Student: I have a 64-residue minibinder and its target, a general stress protein from Bacteroidota.

Target: MNWKSLDNSNILEEVSNLSFEHPVVIFKHSTRCPISHMALSWFERSWSQEEMGVVEPYYLDLIQYRPVSNRVAEVFGVHHESPQLLLIDKGECTYHSSHSNISYKELKKQLGME

Starting design: NEEEAIELLRKHFRKYYKKFARNEGLPEDEDEFEKRLKFVVKRAKLDGVEATDESFDEWLESFQ

Predicted starting complex, target first:
Amino acid sequence: MNWKSLDNSNILEEVSNLSFEHPVVIFKHSTRCPISHMALSWFERSWSQEEMGVVEPYYLDLIQYRPVSNRVAEVFGVHHESPQLLLIDKGECTYHSSHSNISYKELKKQLGME
Amino acid sequence: NEEEAIELLRKHFRKYYKKFARNEGLPEDEDEFEKRLKFVVKRAKLDGVEATDESFDEWLESFQ
């Protein structure tokens, strides 16, 4: 899968604007957390570009870019968790999951893909 | 005993690995599990984590 990096606050405005054209996914990854590495690995292994099509996946290193991670929580009104998956649609977070509940299969259900 | 500590950590880490596999409905990959476990063991030693059920479980769930 082809991640885009969410490494500065200006990209959050771009993500919000882009989400009016198609859904955007943010994966907040903690490089120090073994569960986050596992969640990321399973999510990447499960990701199908054919299924997701135009859905844009963004990767956020929440350790290296803590201020950006804080802005995600502020802009979308979602309490910070680590790791955390957020689905952004029309400028709003319509779904999020954290820790061992992060699932590509569940994301597909939220997108109406089954 | 280091070997016993590694086996205890393996038990806790495998619990989460199985949950992810179940959540995705995908088969487990023992080679991937062992690769990830090596990283987890190294990190636990660097962080000075006590080899107890409680300490490993709390540490694996720690979030920042």

How does the binder sit?

Tutor: Every structure and outcome here is a computer prediction, untested by experiment. In the binder's first helix, F13, Y16, Y17 and F20 cover a nonpolar patch formed by the target's I35, M38, A39 and W42. Its second helix runs past the target's P34, H37 and S41, and binder E32 forms a salt bridge with target R45. The binder's third helix and tail close around target C33, P34 and I35.

Student: What happens with E24N/L26I/R36Q?

Tutor: This is expected to be a stronger binder, and it becomes the working design. N24 still touches target S103, though without the glutamate's hydrogen bonds, and I26 stays on target W42. Q36 keeps the arginine's hydrogen bond to target S41, adds one to H37 and packs against M38. A shorter, neutral side chain may suit that spot, but the mutations share the credit.

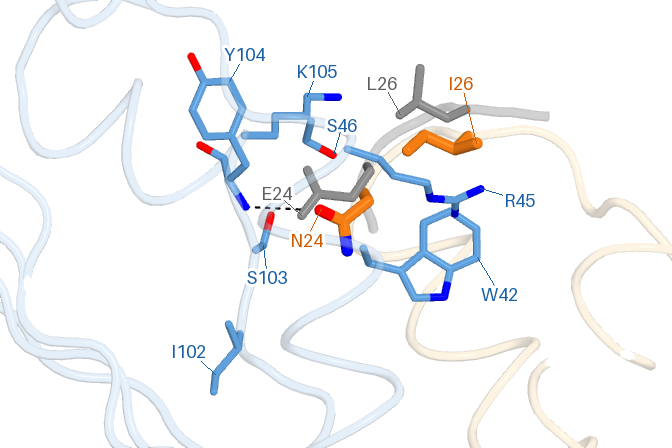
E24N and L26I near target W42, S103 and Y104, with old side chains gray, new ones orange and target residues blue. Throughout, dashed lines are the polar contacts of just the one model drawn; the text goes by what most predictions agree on, which may be fewer bonds.

Student: And F20L/F39Y/F63W?

Tutor: Predicted affinity decreases sharply. L20 touches the same target residues as the phenylalanine, and Y39 adds a hydrogen bond to the backbone of target T31. W63, however, leaves target R32, C33 and P34 for H80, E81 and H99. Giving up that packing may be the cost.

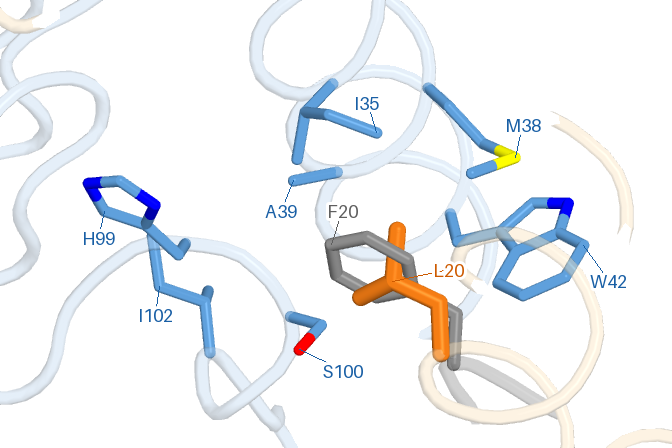
F20L beside target M38, A39, W42 and S100.

Student: What about K19Q/F39I/R43Q?

Tutor: They are predicted to weaken binding. Q19 gains a hydrogen bond to target S100, but I39 no longer reaches target P34 and H37 as the ring does, and Q43 only grazes target T31 and R32. Removing the binder's positive charge beside target R32 might seem helpful, yet the arginine also supplies packing.

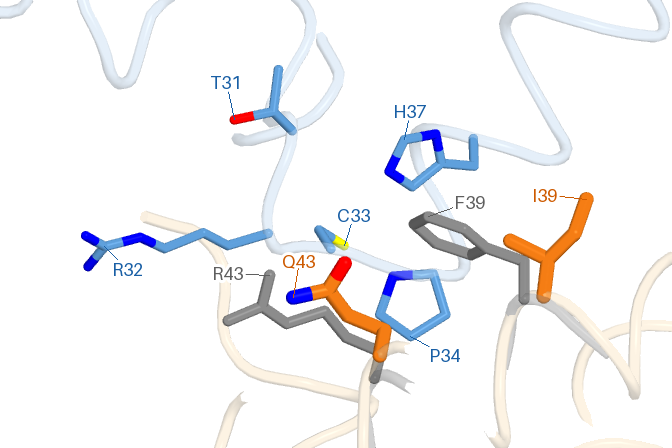
F39I and R43Q near target R32, P34 and H37.

Student: How does K18R/K19E/L37F fare?

Tutor: Predicted affinity increases, so these mutations carry forward. E19 still rests on target S100 and now hydrogen-bonds to it, as a carboxylate readily does with a hydroxyl. Binder R18 and F37 have no lasting contact with the target, though they could affect the binder's fold. The new bond may help, but glutamine makes it too in the previous design.

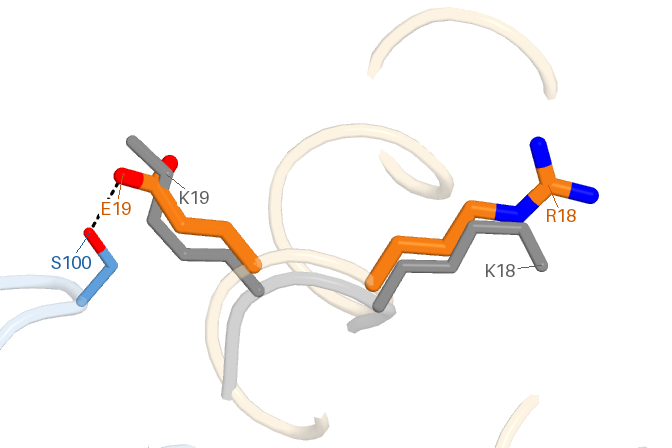
K19E and K18R, shown with target S100.

Student: What does F13E/E32R do?

Tutor: It is expected to be a much weaker binder, with no reliable placement on the target. In the working design, F13 packs against target M38 and E32 pairs with target R45. A charge on the nonpolar patch and an arginine facing another arginine are both plausible causes.

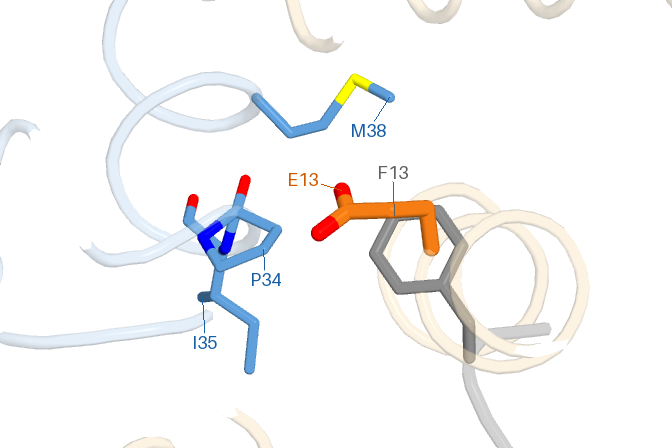
F13E near target P34, I35 and M38.

Student: And Y16L/N24R/Q36H?

Tutor: These are predicted to weaken binding greatly. L16 still touches target I35. R24 loses the asparagine's contact with target S103, although it bonds to the backbone of S100 and I102. H36 keeps the hydrogen bond to target H37 but drops the one to S41. Those serine contacts may matter, though neither is isolated.

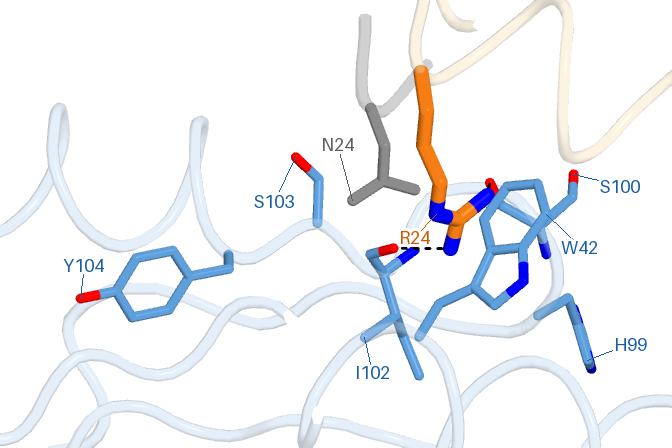
N24R among target W42, S100, I102 and S103.

Student: What comes of F20Y/A21I/R43I?

Tutor: Predicted affinity decreases steeply, and the binder's position becomes uncertain. F20 normally nestles among target I35, M38, A39, H99 and S100, where an added hydroxyl may be hard to accommodate. Isoleucine could also crowd target W42, which the small A21 touches, or fail to replace R43 against target R32.

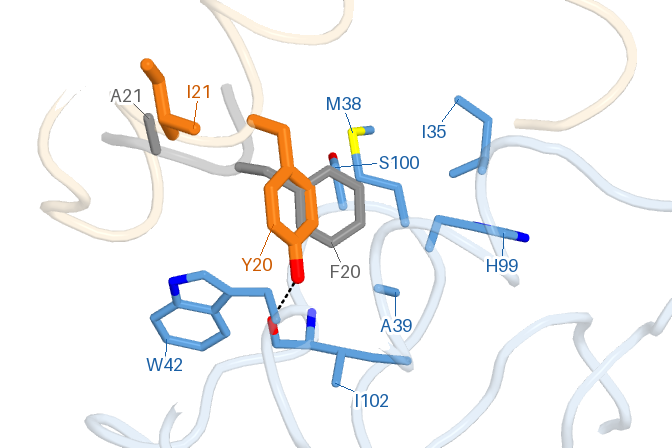
F20Y and A21I beside target M38, A39 and W42.

Student: How about I26F/V40E/F63Y?

Tutor: That design is expected to be a far weaker binder. F26 stays on target W42, and E40 still touches target P34 while adding a hydrogen bond to H37. But Y63 loses the phenylalanine's hold on target R32, C33 and P34, and binder Q36 lets go of target H37 and M38. The glutamate may be competing with Q36 for that histidine.

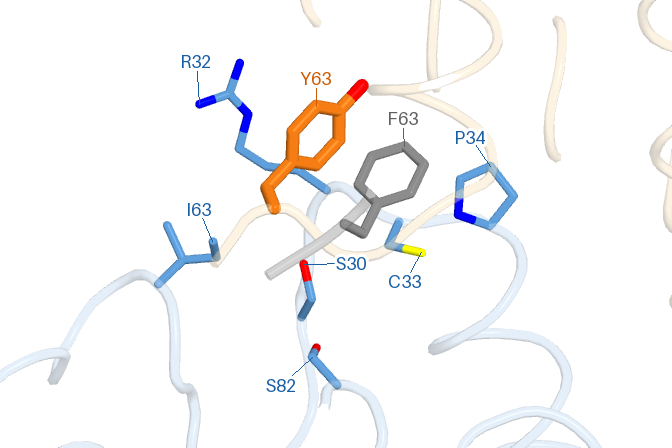
F63Y near target R32, C33 and P34.

Student: What happens with H12Q/V40A?

Tutor: The pair is predicted to strengthen binding and joins the working design. Position 12 stays clear of the target with either residue. A40 packs on target P34 as valine does, while binder F13 now also reaches P34 and binder L60 gains target I35. The smaller side chain perhaps lets the helices close around the proline, though H12Q may contribute.

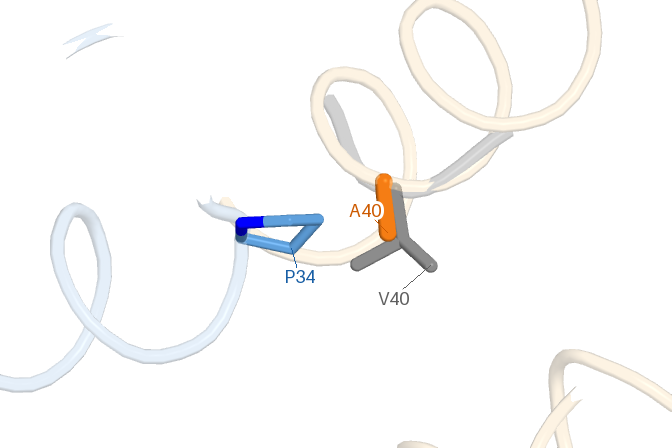
V40A against target P34.

Student: And N23Q/F63M/Q64L?

Tutor: Predicted affinity decreases markedly. Q23 trades a hydrogen bond to the backbone of target S100 for one to N101, and binder E19 loses its bond to S100. M63 retains only target C33 from the ring's contacts. L64 moves to target I35 and H99, abandoning the tail's backbone bonds to R66 and H80. The new packing apparently cannot repay these losses.

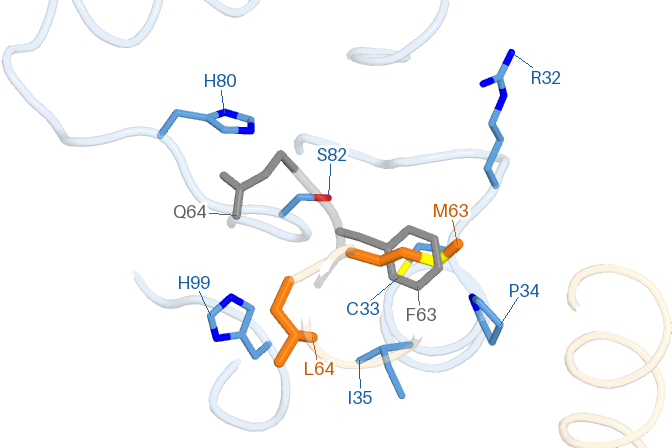
F63M and Q64L near target C33, I35, H80 and H99.

Student: What about F20M/R43D/F63H?

Tutor: They are predicted to weaken binding severely, and no dependable pose emerges. In the working design, F20 fills the nonpolar patch, F63 covers target R32, C33 and P34, and R43 bonds to the backbone of target R32. Aspartate complements that arginine's charge, but is probably too short to do the same job.

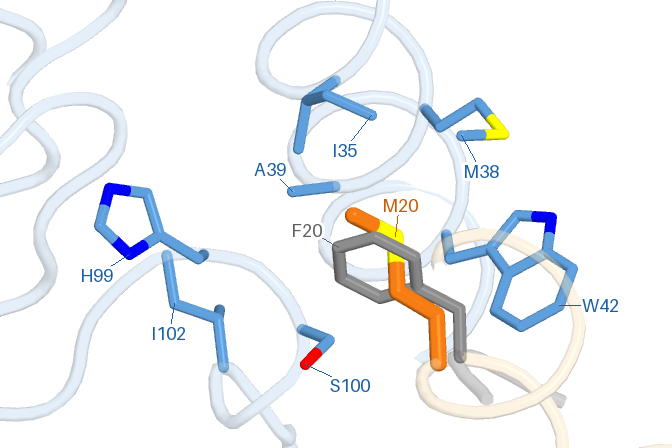
F20M among target I35, M38, A39 and W42.

Student: How does F39L/Q64F turn out?

Tutor: Expect a much weaker binder, one that cannot be placed with confidence. The mutations remove the ring lying on target P34 and H37, and put a bulky group where the binder's tail bonds to target R66 and H80. Those bonds use the binder's backbone, so any effect on them would be indirect.

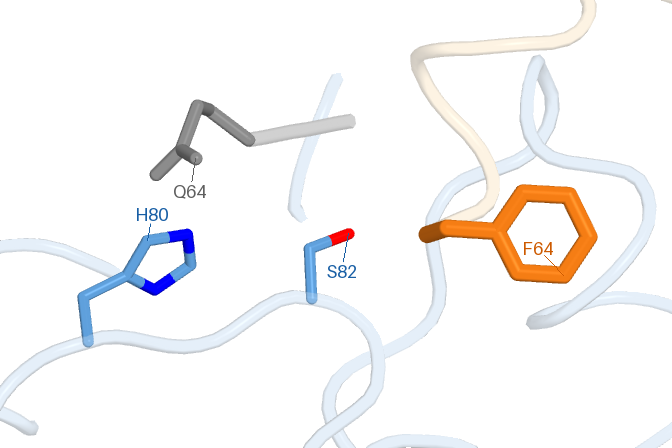
Q64F near target H80 and S82, with the variant laid onto the earlier design's pose.

Student: And Y16F/L60M?

Tutor: Predicted affinity decreases a great deal. F16 keeps target I35, and M60 keeps target P34 and I35. Binder R43 loses its bond to the backbone of target R32, while the tail gains bonds to target S82. The contacts do not explain so large a drop.

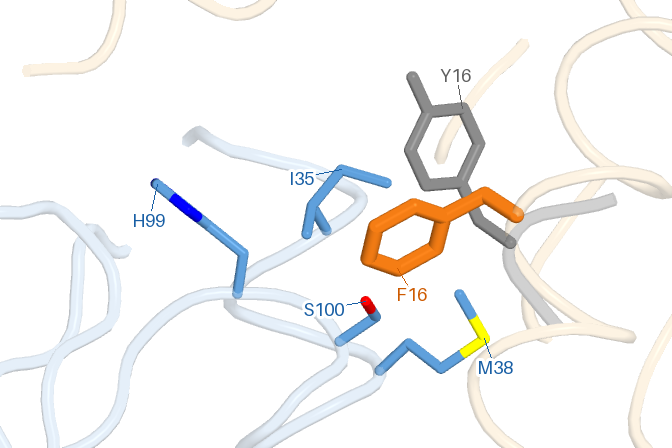
Y16F beside target I35 and M38.

Student: What does Y16L/F20A/F63A do?

Tutor: It is expected to be a weaker binder. L16 stays on target I35, but A20 touches only target W42 and S100, and A63 leaves target R32, C33 and P34. Lost packing is the likely cost. Still, the drop is smaller than in other designs replacing these phenylalanines, so bulk alone is not the explanation.

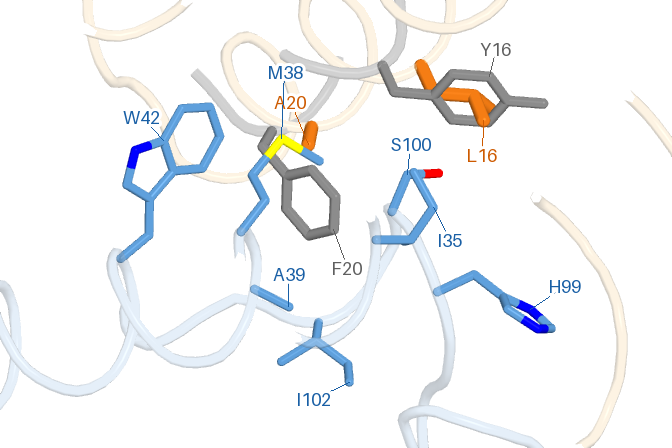
F20A and Y16L near target I35, M38, W42 and S100.

Student: How about Q36E/A40Q?

Tutor: These are predicted to weaken binding substantially, leaving the pose in doubt. Q36 hydrogen-bonds to target H37 and S41 with an amide that can both donate and accept, whereas glutamate only accepts and brings a charge beside target M38. Glutamine at 40 may also crowd target P34.

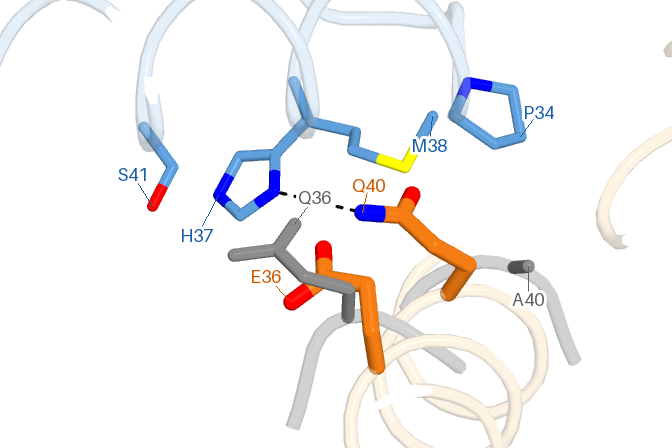
Q36E and A40Q near target P34, H37, M38 and S41.

Student: And Y16V/Q36V/R43D?

Tutor: Predicted affinity decreases sharply. V16 still meets target I35, but V36 cannot hydrogen-bond to target H37 and S41, and touches P34 instead. D43 only brushes target R32, so the opposite charges yield no salt bridge. Binder L60 also slips off target P34 and I35.

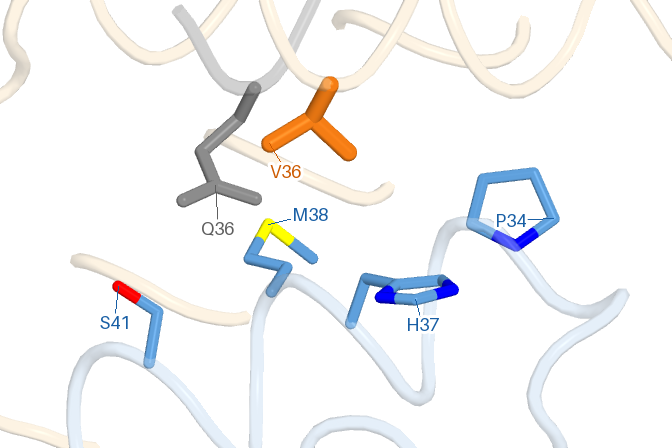
Q36V near target P34, H37 and S41.

Student: What comes of F13L/A40L/R43G?

Tutor: This is expected to be a far weaker binder, with no trustworthy position on the target. All three original residues pack on target P34. Shrinking one, enlarging another and removing the arginine's side chain probably spoils that fit, and glycine may loosen the binder's helix.

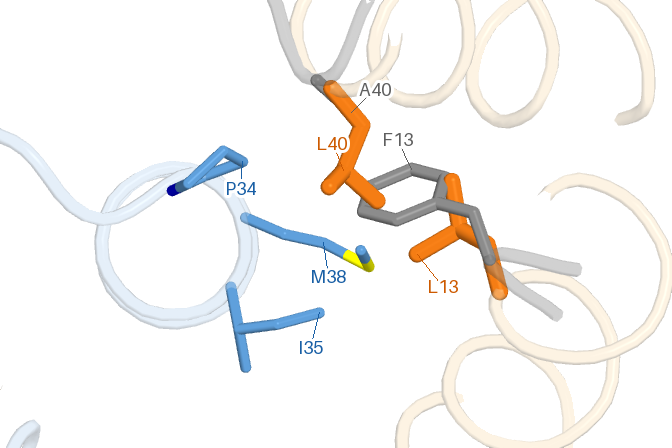
F13L and A40L beside target P34, I35 and M38.

Student: What about D31E/A40V/Q64M?

Tutor: They are predicted to weaken binding considerably. Position 31 remains away from the target. With valine back at 40, contact with target P34 is faint, and binder F13 and L60 lose what they gain in the H12Q/V40A design, which supports a preference for alanine. M64 also shifts from target R66 and H80 to I35 and H99, much as leucine does.

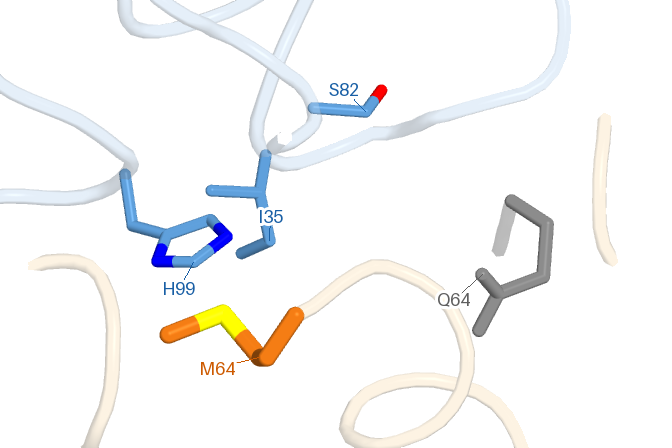
Q64M near target I35, S82 and H99, with the old binder laid onto the new pose.

Student: And E7K/L46I/L60F?

Tutor: Predicted affinity is essentially unchanged, and the working design stays. Binder positions 7 and 46 make no regular contact with the target. F60 packs on target P34 and I35 just as leucine does, so there seems to be room for a ring.

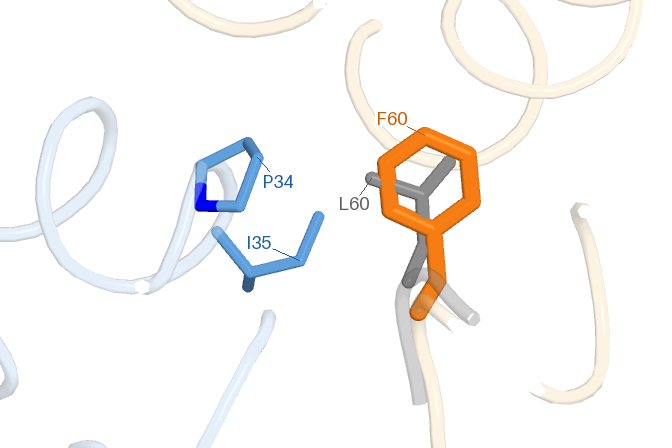
L60F against target P34 and I35.

Student: Which design comes out best overall?

Tutor: The one carrying H12Q/K18R/K19E/E24N/L26I/R36Q/L37F/V40A. It is expected to be a much stronger binder than the starting design, and its interface is predicted with confidence.

Final design: NEEEAIELLRKQFRKYYREFARNNGIPEDEDEFEKQFKFAVKRAKLDGVEATDESFDEWLESFQ

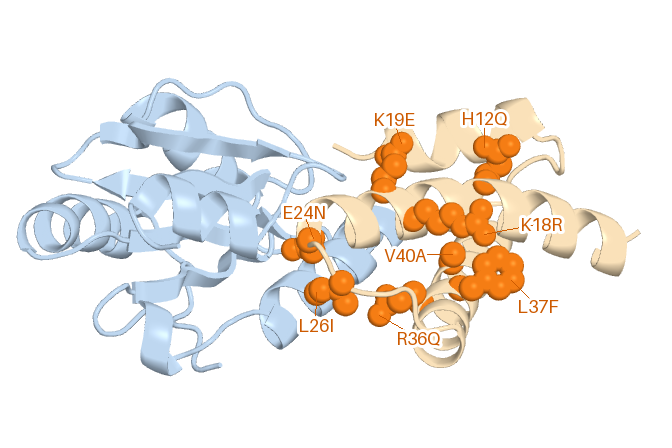
The final complex, with the target pale blue, the binder pale orange and side chains that differ from the start as orange spheres.

Student: So what does this target want from a binder?

Tutor: The predictions favor nonpolar cover over the target's P34, I35, M38 and W42. In the binder, that means phenylalanines at 13, 20, 39 and 63, tyrosines at 16 and 17, isoleucine at 26, W59, a small alanine at 40, and leucine or phenylalanine at 60.

Around that core, they favor well-placed polar groups: binder Q36 for target H37 and S41, E32 for target R45, E19 and N23 for target S100, and N24 beside target S103. They also favor keeping binder R43 against target R32 despite the like charges, and Q64 at the tail.

Designs fare worse in the predictions when they replace those phenylalanines, even with similar residues, enlarge position 40, shorten 43 or make 64 hydrophobic. Because the mutations always come in groups, each single-position preference remains an inference.